The target was the flavodoxin-like domain-containing protein from Loigolactobacillus bifermentans.

Target sequence: MYGGTCQFLNQGNTLLVARQIAVALQRPLVALQPVRAYETAYKTVLQRTQQELQQQQLPALKPLPQSLGQVTQLYLGFPVWWGHLPRPVVTFLKQQYALQVTLTPFCTHEGSHFGSTISELKQLVPAAELQPGLAIRGTNAWCAQRAIQHWLKK

Starting nanobody, numbered sequentially along the chain: QVQLVESGGGLVQAGGSLRLSCAASGFTFGIISTWWYRQAPGKEREWVAAIRAGDGSTWYADSVKGRFTISRDNAKNTVYLQMNSLKPEDTAVYYCNVFDRVTDELYTEYWGQGTQVTVSA

Structure prediction before any mutation:
């Protein structure tokens, strides 16, 4: 009976990793959903995410379960966009920032590993006890079970 | 349109107290969490304290726990940082940071200009 929750942006490869982690931990999975949903066309999403980063936008999120304010362990999953946290994740952390939790990041990436995201997490949730994260290349998300199991044993 | 003004800094002897204020004006709806940061010369900016929108939960950096208290007066749109038992290591420029909802889909982040706190031995 643990107060842990996996959080992720609703994107395919990160969702695959998040599902595997949630099954392994037997914990609920909660998606971060921007009020303005991301488009399905790849090129449009690239342009929007780049603009969001360049302009330091903070996209608003749809309501999240109030139970998130009571968790003690948080696994936070995100794709690495342009080497950074997706802007909706930054919005989440600024609204829920002061979680005195054990925070364990995981990401999907196309070569950057975590990029600047660990440094950004330290700035955004300084009250959290940040744990070693797992970075998985997006093309390997479907077959990440061994890496996840090894990481979770630590 | 949001403006943040920090005040209350100054020179104080070790062991003394100061109360910083972060007054906000031009808010749109959606009260947001407020953060205090500080930056000493030659050091990176570090987080000090935070107060969450809504329930008013508070958090503190280990270096200030038990000495600093963050609080909020919603009627005045002001957040305070009460600093007691001040040490020379607390010398820094103190900044407040908030963000405000500008549309249904977006927030914008704001920083104040900072207020200097100097603690002499």

All structures were predicted, and every verdict on binding was computed from them rather than measured.

The first round changed Thr108 to Leu in the binder's CDR3, a replacement predicted to strengthen binding. Threonine had only grazed the target's Leu58, whereas leucine lay against the target's Gln57. Next door, the binder's Glu109 gained a backbone hydrogen bond with the target's Gln56 and a salt bridge with its Arg87. The larger nonpolar side chain may have helped seat this stretch of CDR3 along the target's strand. Leu108 entered the baseline.

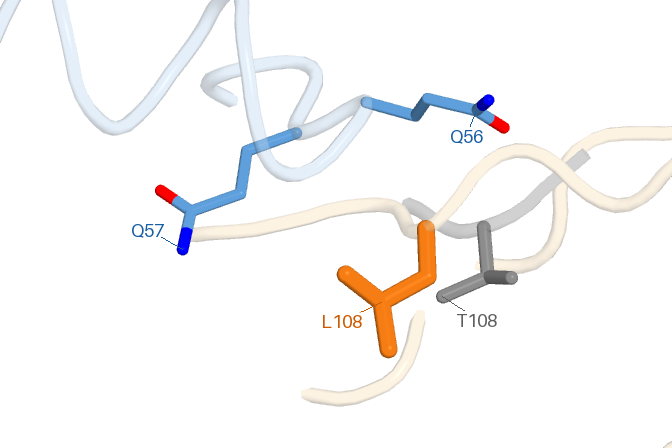
Thr108 to Leu beside the target's Gln56 and Gln57, with the old side chain in gray, the new one in orange and target residues in blue. Here and below, any dashes link polar atoms that lie close in one sampled model; only those that persist from model to model count as bonds in the text.

In the second round, Arg101 to Val in CDR3 was disfavored by the calculation. Arginine had brushed the target's Val35 and Ala60, and the shorter valine made no lasting contact. So faint an interaction hardly explained the result, although the loss of charge or a change in loop shape could have contributed. The baseline kept Arg101.

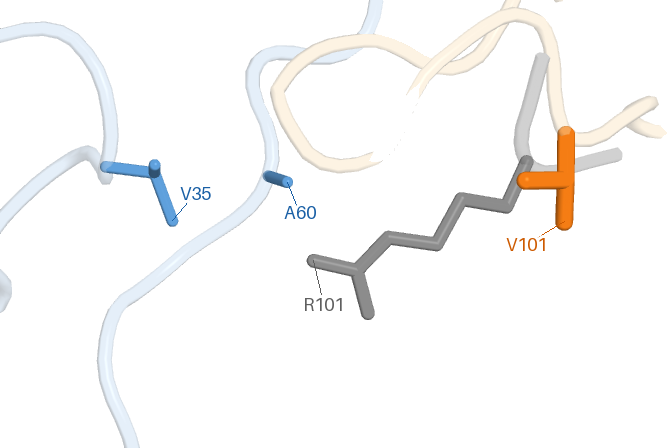
Arg101 to Val, with the target's Val35 and Ala60.

The third round combined Asp104 to Glu with Glu109 to Gly, both in CDR3, and predicted affinity decreased sharply. The complex could no longer be modelled reliably. Asp104 had merely skimmed the target's Val35 and Ala60, but Glu109 had formed salt bridges with the target's Arg87 and Lys94. Glycine offers no charge and makes the backbone more flexible, so it was the likelier cause, though the effects were not separated. Neither replacement was kept.

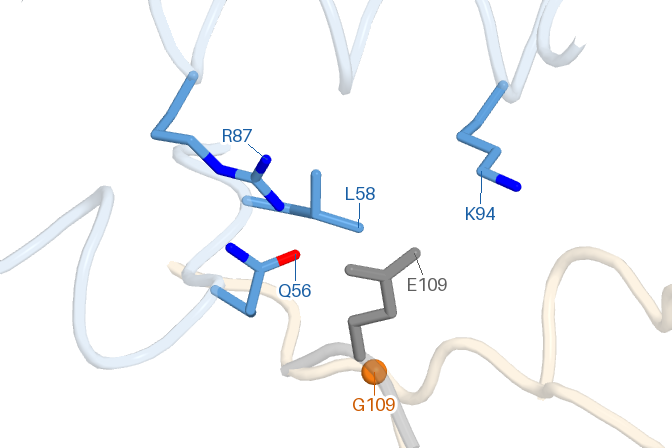
Glu109 to Gly, with the target's Gln56, Leu58, Arg87 and Lys94.

Asp104 to Leu and Tyr107 to Asn, tried together in CDR3 in the fourth round, were predicted to impair binding severely. No dependable binding arrangement emerged. Tyr107 had made a backbone hydrogen bond with the target's Leu58, rested against Leu58, Ala60 and Thr91, and hydrogen-bonded to Gln95. Asparagine is polar but lacks the reach and broad surface of the ring. That probably mattered, although the nonpolar residue at 104 may have shared the blame. The baseline stood.

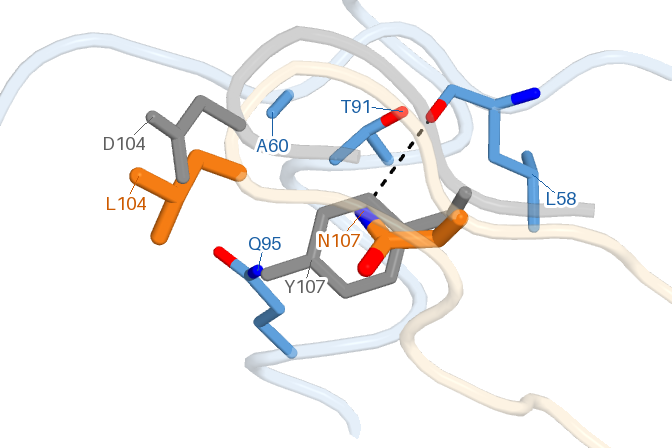
Tyr107 to Asn and Asp104 to Leu, with the target's Leu58, Ala60, Thr91 and Gln95.

With Phe99 to Tyr in CDR3, in the fifth round, predicted affinity increased greatly. Both rings lay against the target's Leu58 and Lys94, and the only addition was a contact between the binder's Glu109 and that same leucine. No hydrogen bond to the target appeared for the new hydroxyl, so the contacts left the size of the gain unexplained. A ring with a polar tip may simply suit a site shared by leucine and lysine. Tyr99 joined Leu108 in the baseline.

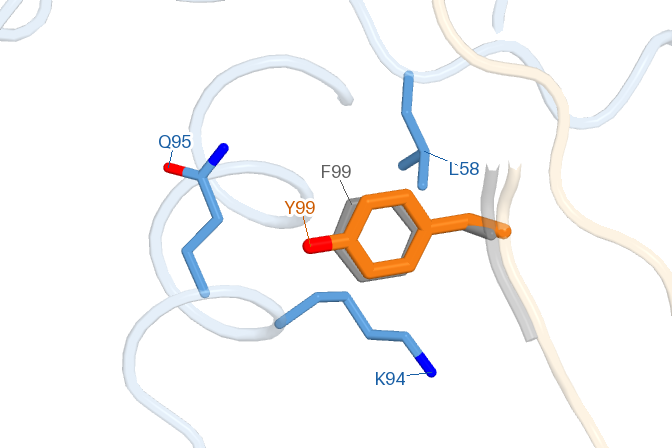
Phe99 to Tyr, with the target's Leu58, Lys94 and Gln95.

The sixth round paired Leu108 to Phe with Glu109 to Asp in CDR3, and the calculation strongly disfavored the combination. Phenylalanine gave up leucine's contact with the target's Gln57 and only grazed Leu58. Aspartate held on to the target's Leu58 and Lys94, but lost the salt bridge to Arg87 and the backbone bond to Gln56. The binder's Glu105 also parted from the target's Val35. Aspartate, one carbon shorter than glutamate, may have been unable to span both basic residues, though either replacement could have shifted the loop. Both were discarded.

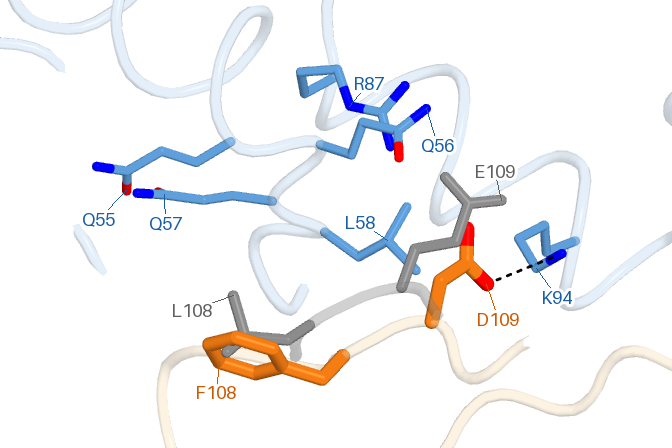
Glu109 to Asp and Leu108 to Phe, with the target's Gln55 through Leu58, Arg87 and Lys94.

In the seventh round, Ile32 to Glu and Ser33 to Met in CDR1 were together predicted to improve binding. Neither original residue had touched the target consistently, and Glu32 did not either. Met33, however, reached the target's Tyr97, while the binder's Glu109 added close packing against the target's Lys94. Methionine's flexible, sulfur-containing chain fits well against aromatic rings, which offered a plausible explanation, but its share of the gain was not isolated. Both replacements were carried forward.

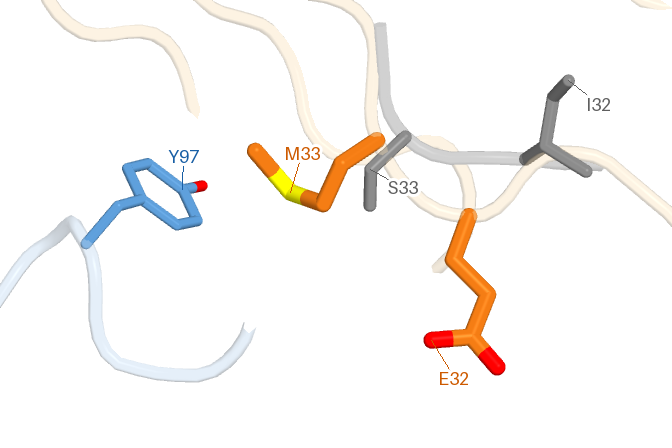
Ser33 to Met and Ile32 to Glu, with the target's Tyr97.

The eighth round introduced Arg52 to Leu in CDR2 and Tyr107 to Trp in CDR3, which were predicted to weaken binding greatly. The binder's placement became uncertain. Arg52 had made only glancing contact with the target's Tyr97 and Ala98, while Tyr107 had been closely engaged with the target's Leu58, Ala60, Thr91 and Gln95. Tryptophan is aromatic too, but its wider ring and different hydrogen-bonding geometry may have fitted poorly. An effect of losing the arginine could not be excluded, and the baseline was retained.

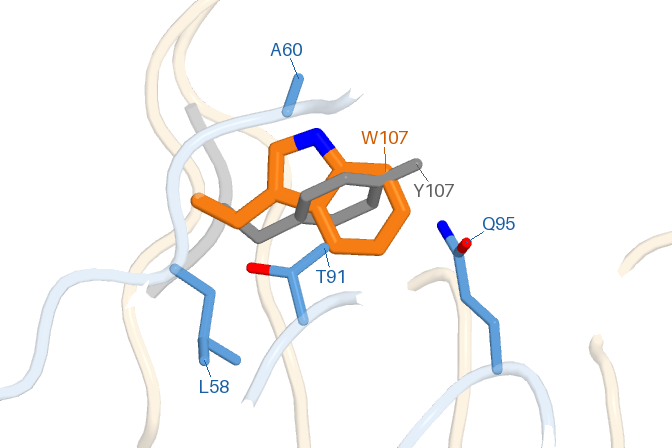
Tyr107 to Trp, with the target's Leu58, Ala60, Thr91 and Gln95.

Glu109 to Leu, alone in the ninth round, brought a large decrease in predicted affinity. The nanobody adopted a different pose, with leucine against the target's Leu130 and Gln131, in place of glutamate's contacts with Gln56, Leu58, Arg87 and Lys94. An uncharged side chain cannot form salt bridges, and the shift suggested that they had helped fix the binder's orientation. This agreed with the poor outcomes of the pairs containing glycine or aspartate here. Glu109 stayed.

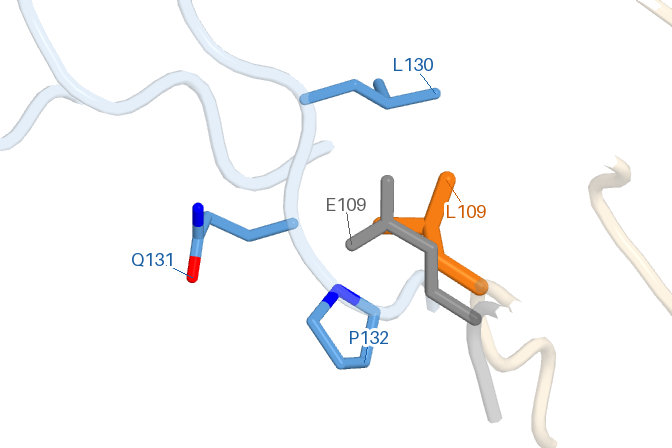
Glu109 to Leu, with the old binder laid onto the new pose beside the target's Leu130, Gln131 and Pro132.

The tenth round made Asn97 to Phe and Leu108 to Val at the two ends of CDR3, and the pair was heavily disfavored by the calculation. The modelling yielded no trustworthy complex. Phenylalanine could not reproduce the hydrogen bond from the binder's Asn97 to the target's Lys94, and valine, shaped much like the original threonine, may have fallen short of the target's Gln57. Either loss could have been responsible, and neither replacement was adopted.

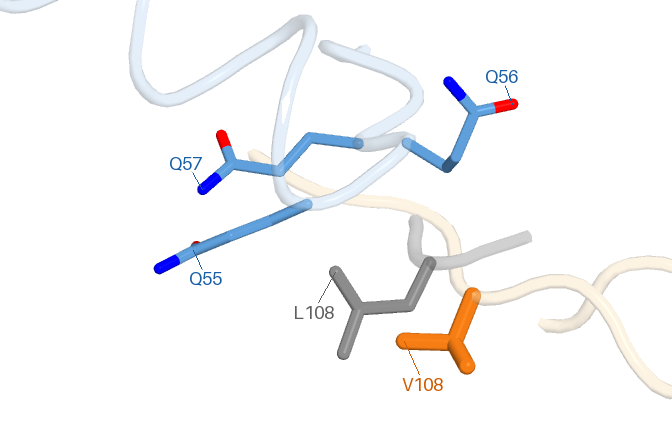
Leu108 to Val, with the target's Gln55, Gln56 and Gln57.

Tyr107 to Ser, in the eleventh round, was predicted to weaken binding. Serine preserved the backbone bond and packing with the target's Leu58, but lost Ala60, Thr91 and the hydrogen bond to Gln95. Farther away, the binder's Ala50 separated from the target's Tyr97, and its Glu105 from the target's Arg36. Backbone pairing apparently could not make up for the missing ring and its distant hydroxyl. The baseline was unchanged.

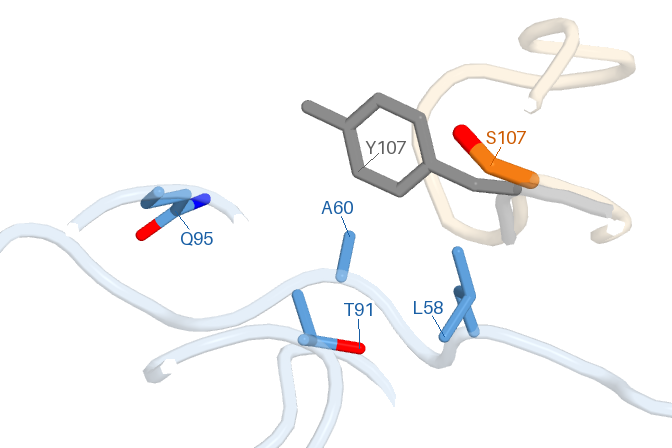
Tyr107 to Ser, with the target's Leu58, Ala60, Thr91 and Gln95.

The twelfth round changed Tyr107 to Ile, and predicted affinity decreased steeply. Isoleucine kept the backbone bond and lay against the target's Leu58 and Ala60, yet reached neither Thr91 nor Gln95. The contacts did not explain why it fared worse than serine. Both results suggested that this site needed a side chain able to extend from the target's strand to its neighboring helix, and tyrosine remained.

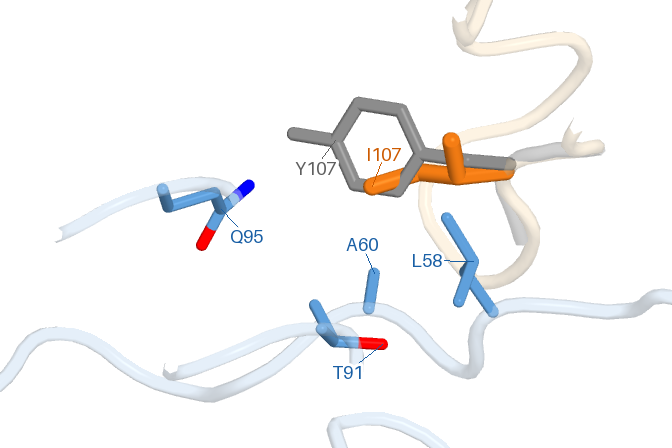
Tyr107 to Ile, with the target's Leu58, Ala60, Thr91 and Gln95.

In the thirteenth round, Ala50 to Leu in CDR2 and Leu108 to Phe in CDR3 left predicted affinity essentially unchanged. Each preserved its predecessor's contact, Leu50 with the target's Tyr97 and Phe108 with its Gln57. The binder's Arg52 gained packing and a hydrogen bond with that tyrosine while its Trp35 lost touch with it, perhaps an even trade. The tolerance of Phe108 here pointed toward Asp109 as the problem in the sixth round, although the surrounding sequences differed. The baseline was kept.

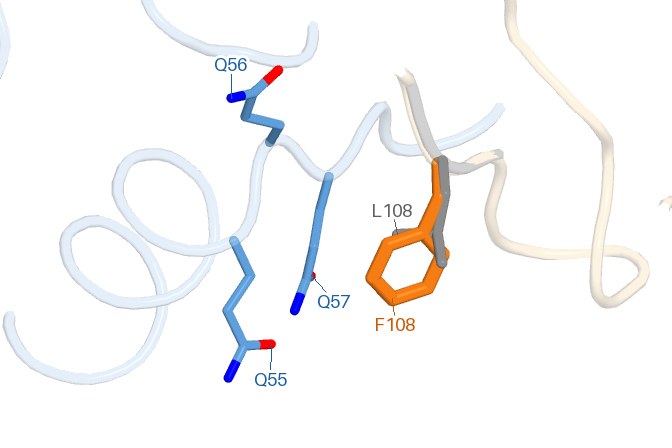
Leu108 to Phe, with the target's Gln55, Gln56 and Gln57.

Trp35 to Arg in CDR1 and Leu106 to Ile in CDR3 made up the fourteenth round and were predicted to impair binding markedly. No convincing pose was found. Trp35 had lain against the target's Lys94 and Tyr97, and Leu106 against its Gln57. Arginine would remove an aromatic surface and put a positive charge near the lysine, making it the more likely culprit, though isoleucine's different branching might also have interfered. Both were set aside.

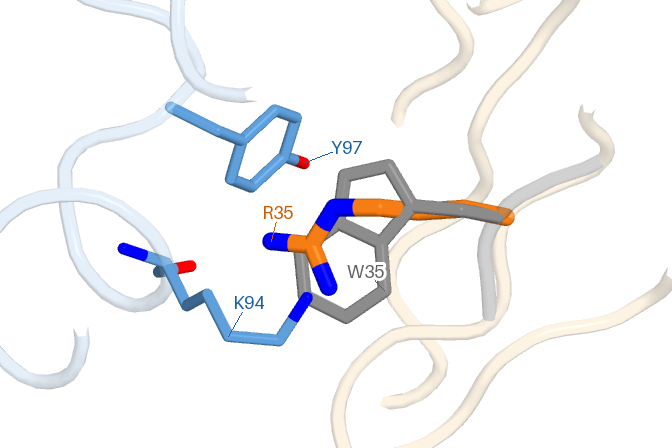
Trp35 to Arg, with the variant laid onto the earlier design's pose beside the target's Lys94 and Tyr97.

The fifteenth round changed the binder's Asn97 to Glu, and predicted affinity decreased. The hydrogen bond to the target's Lys94 became a salt bridge, but the binder's framework Tyr37 lost its packing against the target's Gln123. Since the binder's Glu109 already paired with that lysine, another carboxylate may have added too little to repay the cost of shedding its water. Asn97 was retained.

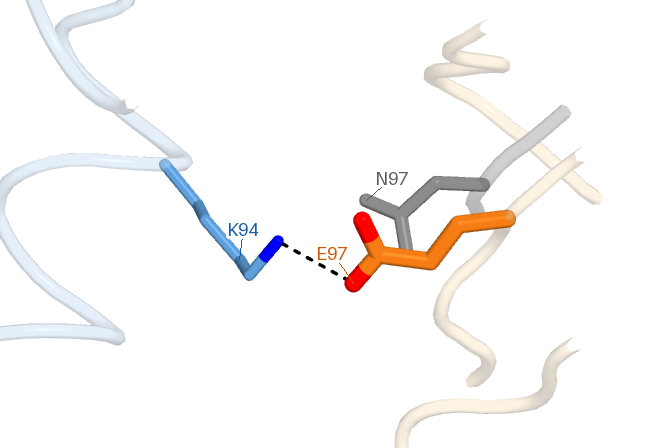
Asn97 to Glu, with the target's Lys94.

The best design was therefore the baseline reached in the seventh round, carrying Ile32 to Glu, Ser33 to Met, Phe99 to Tyr and Thr108 to Leu. Its interface was modelled with confidence, and it was predicted to bind much more strongly than the starting nanobody.

Final sequence: QVQLVESGGGLVQAGGSLRLSCAASGFTFGIEMTWWYRQAPGKEREWVAAIRAGDGSTWYADSVKGRFTISRDNAKNTVYLQMNSLKPEDTAVYYCNVYDRVTDELYLEYWGQGTQVTVSA

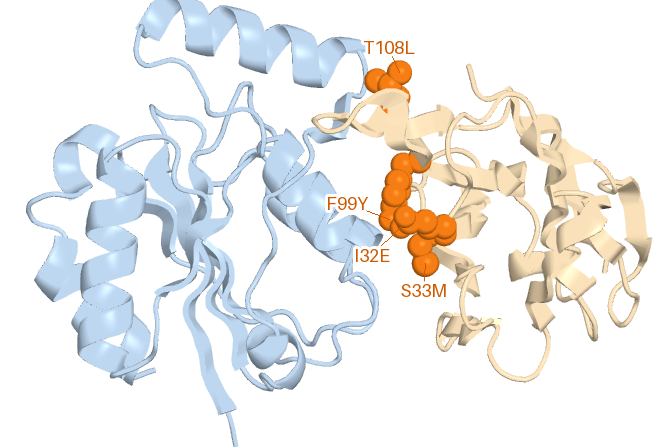
The whole final complex, with the target in pale blue, the binder in pale orange and side chains that differ from the start as orange spheres.

Against this target, the predictions favored a CDR3 whose backbone, at positions 105, 107 and 109, paired with the target's Ala60, Leu58 and Gln56. They favored tyrosine at binder position 107 to reach the target's Thr91 and Gln95, glutamate at 109 to bridge its Arg87 and Lys94, and a sizable nonpolar residue at 108 beside its Gln57. Around the target's Lys94, they preferred tyrosine at binder position 99 and neutral asparagine at 97. The best design also covered the target's Tyr97 with Met33, Trp35, Ala50 and Trp59, while framework residues met the target's Ser119, Gln123 and Pro126, although none of these contacts was tested alone. The calculations argued against removing the ring at 107 or the charge at 109, placing an acid at 97, or exchanging Arg101 for valine. With less certainty, since these came in pairs, they also discouraged a shorter acid at 109, a larger ring at 107 and a positive charge at 35.